Designing a minibinder against a ribonuclease P protein

The target was the protein component of ribonuclease P from Alphaproteobacteria, or possibly one domain of it. Ribonuclease P is the enzyme that trims the 5′ end of precursor transfer RNAs.

Target sequence: MIHLQHRADFLRAAKAPYAARTGVVVQARPREDDSSDIRVGFTATKKVGNAVVRNRVKRRLREAARSLLPDLGRPGHDYVFIARAGTFDRPWQALLDDVKAALIRLGANKPARAEP

Starting binder, 89 residues: NSSKKYIKKLNKLFKELDKADEEEANKIARKIRIVMVDFLEEIEKEGDEEGKKILKNKIKRALNYAAKFSKEKEEEQEVIFDHLLDLLE

The two are predicted to dock like this:
Amino acid sequence: MIHLQHRADFLRAAKAPYAARTGVVVQARPREDDSSDIRVGFTATKKVGNAVVRNRVKRRLREAARSLLPDLGRPGHDYVFIARAGTFDRPWQALLDDVKAALIRLGANKPARAEP
Amino acid sequence: NSSKKYIKKLNKLFKELDKADEEEANKIARKIRIVMVDFLEEIEKEGDEEGKKILKNKIKRALNYAAKFSKEKEEEQEVIFDHLLDLLE
């Protein structure tokens, strides 16, 4: 997976459409470049916990994203996965289901639905 | 000076938020989020420390207001605004 490198990328994603589930909030930003790459960022606020807790929740979201983005990710998009308090202890299958549902909802904005 | 336009937009949206029912409040919170991100990007580009202090206080106000709605929607909005606060540092 190609990771977001810069704070500015997270800022731009912060105004993008998002989908919220119990274990995650996912932001999806269409880029205005020529690349079809899918880029990813993982974050957890200080309210989620200390550094150990934040690293664990980011790792869990990273593994879920690696499993699901090949099939459900849209080319040319930046995805930001934001951990919630519940991410730490969420059963693995439930966390996968959360990420899957968020990605499916974010993908529902396909251009074909904008037909007159 | 460019900060003044963002502050005016936010103050207007907060006045609208004060009067809104829950469904309209969610739409206004989305507009507030977009304006806050645009303001934050400008703050970063120009190193506007005064604007940074003002935006931090506006985000905290949004967090307090979001905590007064239905718990499910407030928890969602809290994650979003808390993320913005974390980005501002």

The site on the target included a helix bearing Arg7, Phe10, Leu11, Ala14 and Lys15, and strands bearing Tyr18, Ala20, Val25, Thr43 and Ile82. Ala16, Thr45, Lys47 and Arg84 lay nearby. The binder approached this positively charged, partly hydrophobic surface with its second and fourth helices.

Every structure here was computed, and every effect on binding was judged from those models rather than measured. Each trial made one or more substitutions in the best design so far, called the reference, and was compared with it.

Trial 1. Methionine in place of His83, on the binder's fourth helix, gave a predicted loss of affinity. Histidine had rested against the target's Thr43 and Ile82, and methionine kept both while also reaching Ala14. Elsewhere, salt bridges formed with the target's Arg84 and Lys47, but hydrogen bonds to Tyr18 and the Lys15 backbone disappeared. A compact, polar ring may have suited this spot better than a flexible hydrophobic chain. The starting design remained the reference.

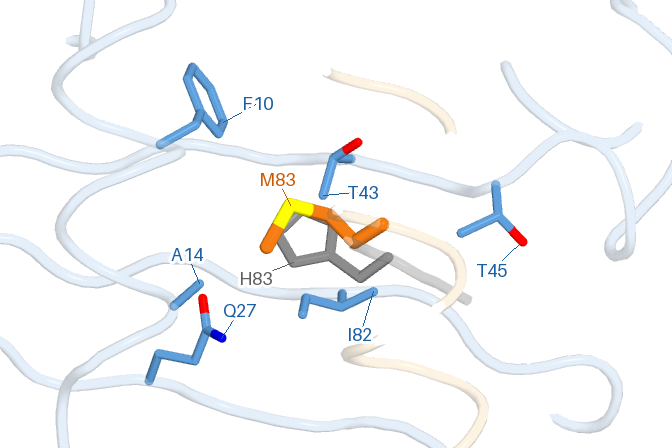
Methionine in place of binder His83 near target Ala14, Thr43 and Ile82, with the old side chain gray, the new one orange and target residues blue. Each close-up shows one of several predicted models, with close polar atoms joined by dashes; the discussion ignores those that don't recur across predictions.

Trial 2. Alanine in place of Val79, also on the fourth helix, probably made no difference to binding. Valine had packed against the target's Val25, Ile82 and Arg84, which the smaller alanine only grazed, while binder Arg30 gained contact with Tyr18. Alanine's strong preference for helices may have offset the lost packing. Valine was retained.

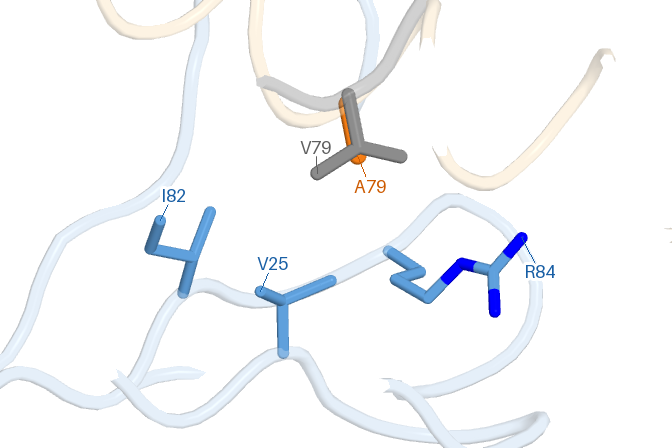
Alanine in place of binder Val79, with target Val25, Ile82 and Arg84.

Trial 3. With asparagine in place of Gln77 on the fourth helix, the target was expected to be bound better than by the reference. Glutamine had made a hydrogen bond to the target's Tyr18, whereas asparagine, one methylene group shorter, scarcely reached it. That bond was evidently dispensable, but the contacts did not explain the gain. This variant became the reference.

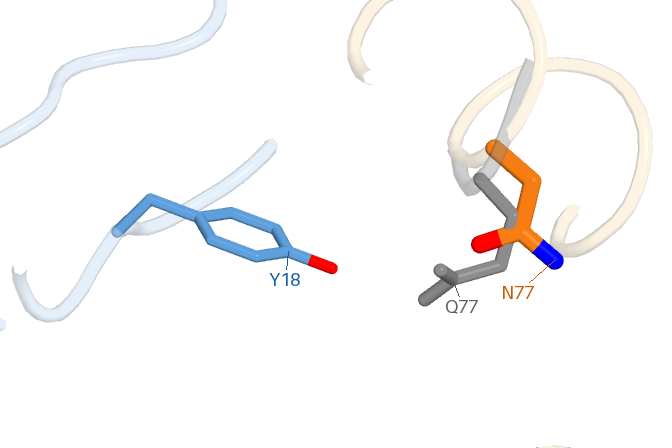
Asparagine in place of binder Gln77, with target Tyr18.

Trial 4. The calculations indicated that phenylalanine in place of Leu88, near the end of the fourth helix, disfavored complex formation. Both side chains only brushed the target's Arg7, so the contacts offered no reason for the decline. Leucine stayed.

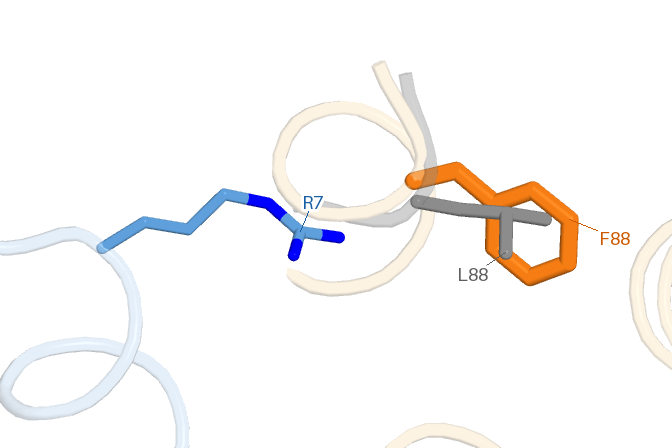
Phenylalanine in place of binder Leu88, with target Arg7.

Trial 5. The variant with asparagine in place of Arg33 and glutamine in place of Leu88 was modelled as a weaker binder. From the second helix, arginine had hydrogen-bonded to the target backbone at Ala14, Lys15 and Ala16 and had lain against Lys15 and Tyr18. The much shorter asparagine kept only the bond to Ala14. Gln88 stayed at the margin of Arg7, and binder Glu41 lost contact with Leu11. Reduced reach at position 33 was a plausible cause, but the two effects could not be separated. Neither substitution was kept.

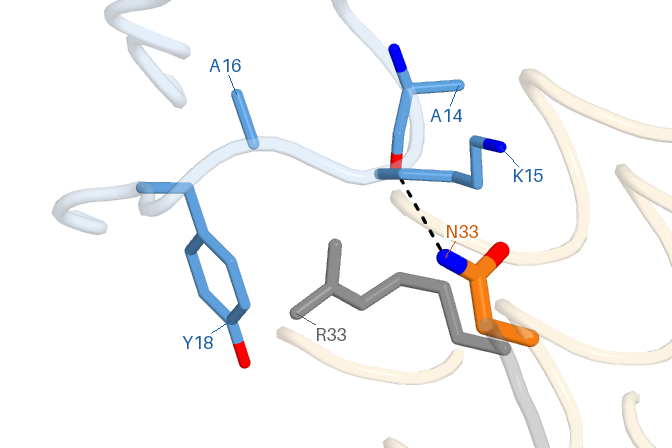
Asparagine in place of binder Arg33, with target Ala14, Lys15, Ala16 and Tyr18.

Trial 6. Lysine in place of Arg33 with alanine in place of Glu44, both on the second helix, lowered the predicted affinity. Lysine preserved the positive charge but made none of arginine's backbone hydrogen bonds, perhaps because it lacked the broad guanidinium group that can serve several acceptors at once. Alanine gave up the glutamate's salt bridge with the target's Arg7 and made no lasting contact instead. Either loss could have mattered, and the reference stood.

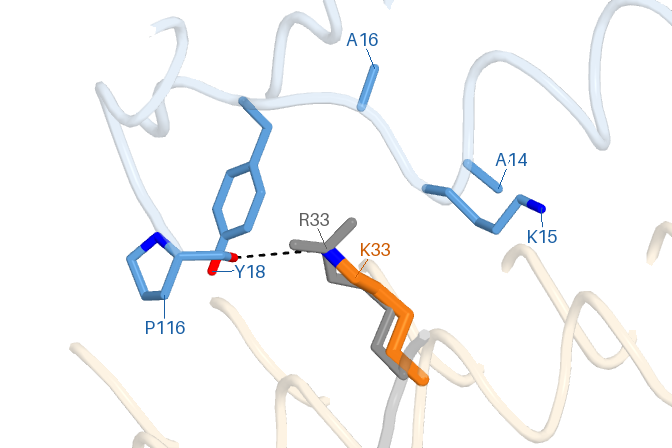
Lysine in place of binder Arg33, with target Ala14, Lys15, Ala16 and Tyr18.

Trial 7. Lysine in place of Glu76, on the fourth helix, probably impaired binding severely. Lysine still lay against the target's Tyr18 and Ala20, but the glutamate's hydrogen bond to Tyr18 was gone. The substitution also reversed a charge facing an already basic protein, so repulsion may have added to the cost. New contacts from binder Asp82 to Thr45 and from His83 to Thr43 did not compensate, and Glu76 was retained.

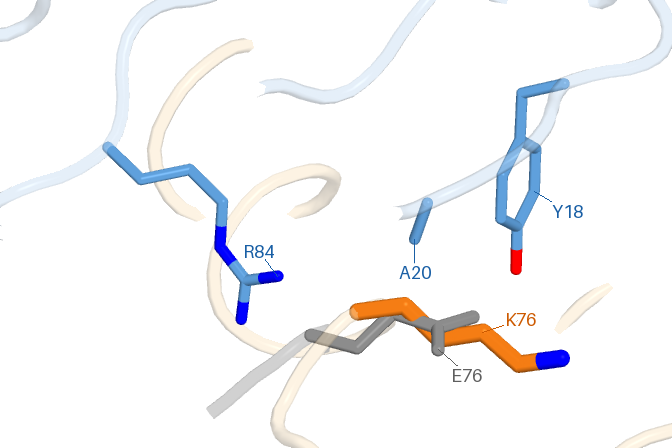
Lysine in place of binder Glu76, with target Tyr18, Ala20 and Arg84.

Trial 8. With tyrosine in place of Leu88, the target was expected to be bound far worse than by the reference. Like leucine and phenylalanine, tyrosine made only glancing contact with the target's Arg7. Both aromatic rings had now fared poorly here, possibly through an effect on the binder's own packing, though the contacts left the cause open. Leucine again stayed.

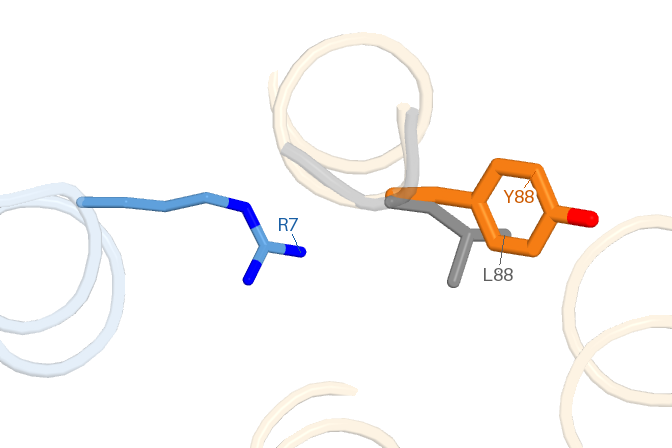
Tyrosine in place of binder Leu88, with target Arg7.

Trial 9. In the calculations, tryptophan in place of Leu40, on the second helix, worked against complex formation. The large indole kept leucine's contact with the target's Leu11 and added Ala8, and several contacts formed elsewhere, including a salt bridge from binder Glu41 to Arg12. However, binder Arg33 lost its hydrogen bonds to the Lys15 and Ala16 backbone. The extra bulk may have shifted how the helix sat on the target, and the substitution was dropped.

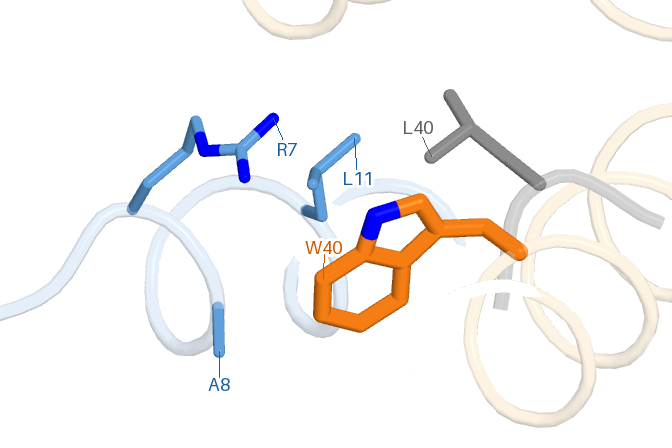
Tryptophan in place of binder Leu40, with target Arg7, Ala8 and Leu11.

Trial 10. The variant with isoleucine in place of Leu40 and phenylalanine in place of Glu44 appeared in the model to be a stronger binder. Isoleucine maintained the hydrophobic contact with the target's Leu11 without adding volume. One helical turn away, phenylalanine exchanged the salt bridge with Arg7 for packing against that residue. An aromatic face can interact favorably with arginine, which may have helped, although neither substitution was tested alone. Both were carried into the new reference, alongside Asn77.

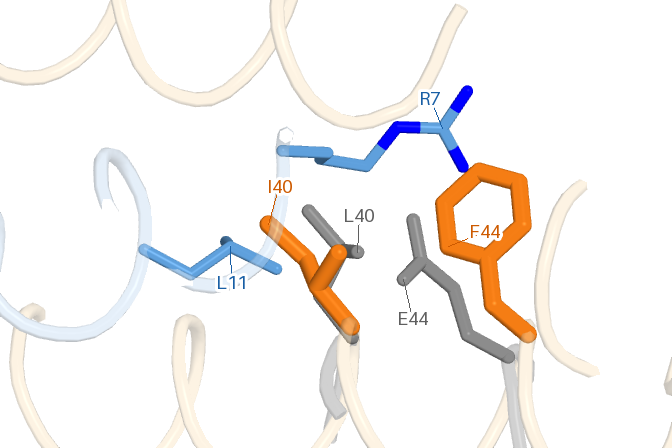
Isoleucine in place of binder Leu40 and phenylalanine in place of Glu44, with target Arg7 and Leu11.

Trial 11. Aspartate in place of Leu87, on the fourth helix, brought a large loss of predicted affinity. Leucine had covered the target's Phe10 and Leu11 while its backbone hydrogen-bonded to Arg7. Aspartate touched Arg7 but lost that bond and both hydrophobic contacts. A short, charged side chain was presumably a poor partner for this nonpolar patch, even on a basic target. Leu87 was retained.

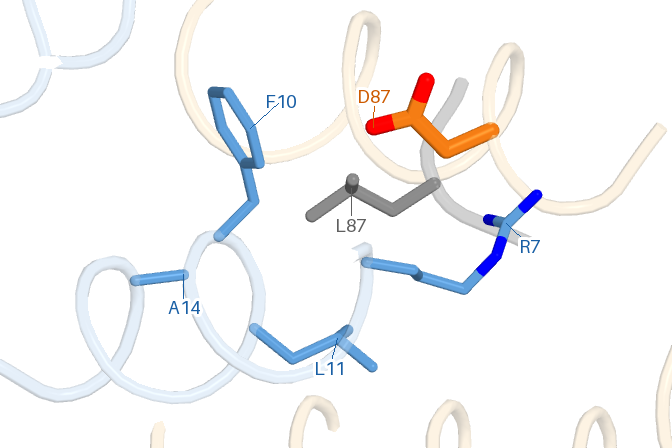
Aspartate in place of binder Leu87, with target Arg7, Phe10 and Leu11.

Trial 12. Leucine in place of Ile80, on the fourth helix, probably left binding about the same. Both isomers packed against the target's Tyr18, suggesting that the position of the branch mattered little. Binder Arg33 lost all three of its backbone hydrogen bonds with no evident penalty, a reason for caution in blaming earlier declines on those bonds alone. The reference did not change.

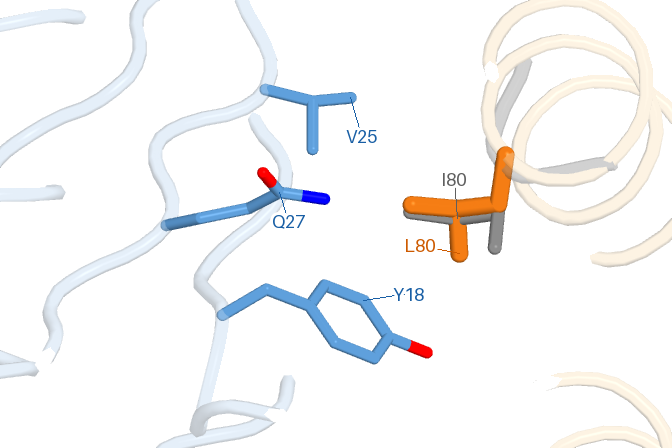
Leucine in place of binder Ile80, with target Tyr18, Val25 and Gln27.

Trial 13. With glutamate in place of Asp86 on the fourth helix, the target was expected to be bound about as well as by the reference. The longer side chain preserved the negative charge and the contact with the target's Thr45, and it added a hydrogen bond to the Lys46 backbone. Such a bond may have contributed little if it merely replaced one to water. Aspartate stayed.

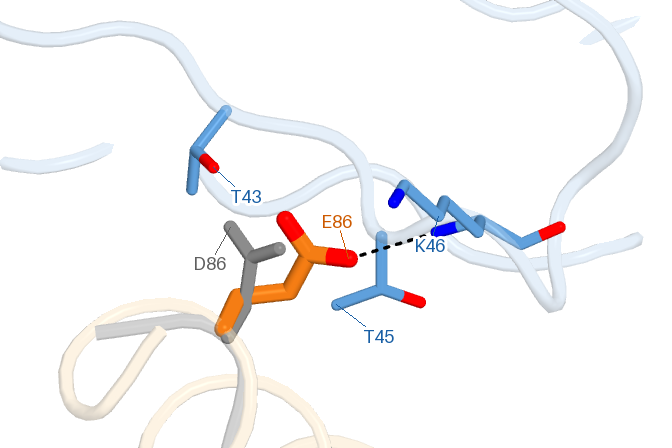
Glutamate in place of binder Asp86, with target Thr43, Thr45 and Lys46.

Trial 14. The calculations indicated that leucine in place of Ile80 together with glutamate in place of Asp86 was roughly neutral toward complex formation. The two positions kept their respective contacts with the target's Tyr18 and Thr45. Binder Arg33 again lost its backbone bonds, while Arg30 bonded to the target's Lys15 backbone and Glu75 paired with Arg84. The conservative substitutions thus offered no more together than apart, and neither was adopted.

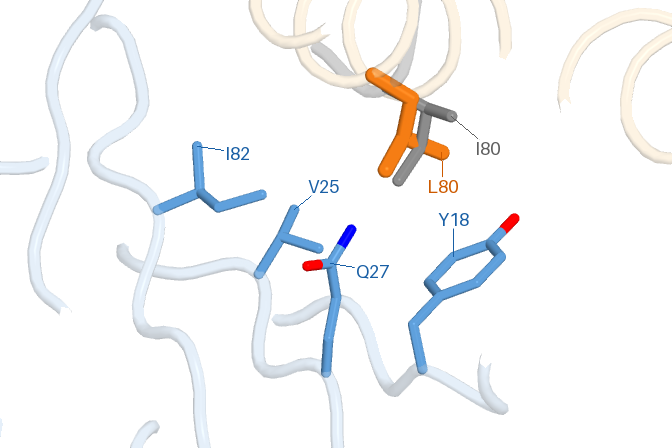
Leucine in place of binder Ile80, with target Tyr18, Val25, Gln27 and Ile82.

Trial 15. The variant with methionine in place of Val37 and arginine in place of Glu76 was modelled as a much weaker binder. On the second helix, methionine kept valine's contacts with the target's Ala14 and Lys15 but lost Leu11. Arg76 touched Ala20 and neither bonded to nor packed against Tyr18. Binder Arg33 also lost its backbone bonds, while new salt bridges reached the target's Arg84 and Lys46. The result echoed trial 7 and was consistent with a penalty for positive charge at position 76, although methionine may have contributed. Both substitutions were discarded.

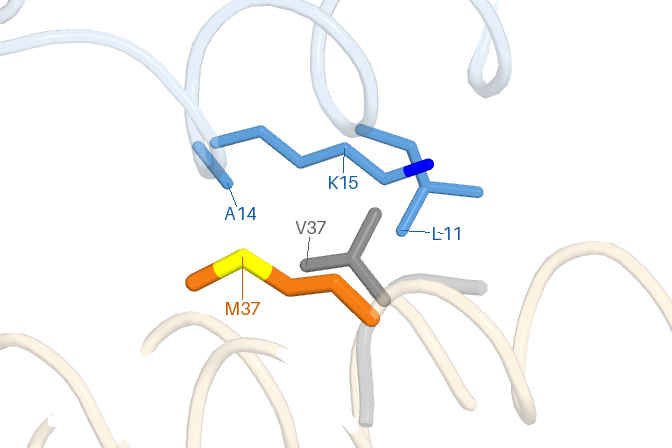
Methionine in place of binder Val37, with target Leu11, Ala14 and Lys15.

Trial 16. Glutamine in place of Asp82 with tyrosine in place of His83, both on the fourth helix, reduced the predicted affinity. Glutamine kept the contact with the target's Thr45 but gave up the negative charge and the contact with Lys47. Tyrosine, like histidine, lay against Thr43 and Ile82. New polar contacts reached the target's Lys46, while binder Leu87 lost its backbone bond to Arg7. The lost charge, the larger ring or both could have been responsible, and the reference was kept.

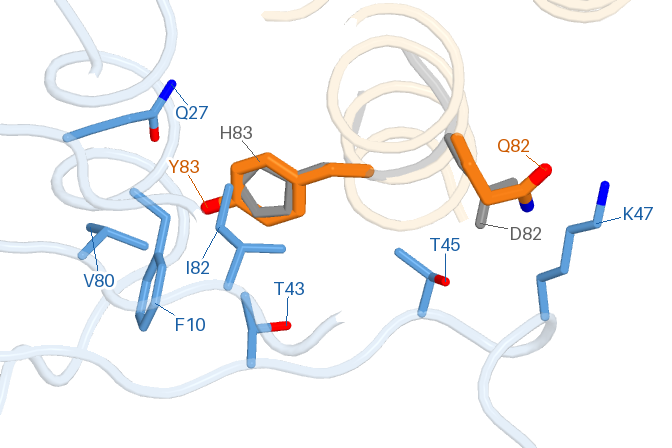
Glutamine in place of binder Asp82 and tyrosine in place of His83, with target Thr43, Thr45, Lys47 and Ile82.

The best design overall was that of trial 10, with asparagine in place of Gln77, isoleucine in place of Leu40 and phenylalanine in place of Glu44. It was predicted to bind far better than the starting design, and its interface was modelled with confidence.

Final binder: NSSKKYIKKLNKLFKELDKADEEEANKIARKIRIVMVDFIEEIFKEGDEEGKKILKNKIKRALNYAAKFSKEKEEENEVIFDHLLDLLE

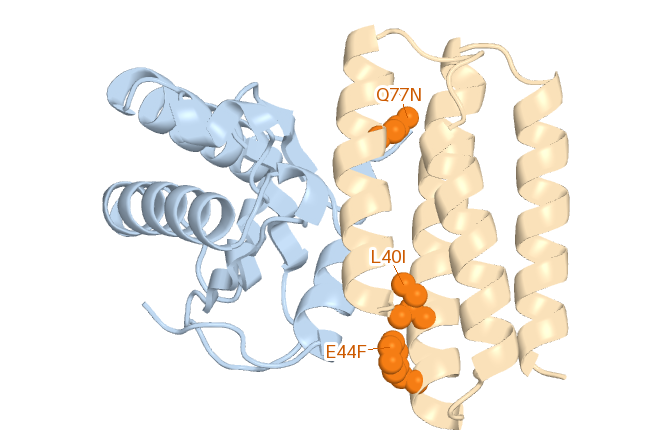
The whole final complex, with the target pale blue, the binder pale orange and side chains that differ from the start shown as orange spheres.

For this target, the predictions favored a hydrophobic center with acidic side chains around it. Binder Leu87, Val37 and Ile40 gathered around the target's Leu11, with Leu87 also covering Phe10. Isoleucine at 40 was favored in combination with phenylalanine at 44, which lay against the target's Arg7. The target's Tyr18 was best served by binder Glu76 as a hydrogen-bond acceptor, with isoleucine or leucine at 80 and the shorter amide, asparagine, at 77. Binder Asp38, Glu78 and Asp82 met the target's Lys15 and Lys47, though none was varied alone. Arg33 and His83 were worth keeping on the available evidence, whereas position 79 tolerated alanine and position 86 accepted either acid.

The predictions argued most strongly against positive charge at binder position 76, aspartate at 87 and aromatic rings at 88, especially tyrosine. They also disfavored tryptophan at 40 and methionine at 83, both of which touched more of the target yet were expected to bind it less well.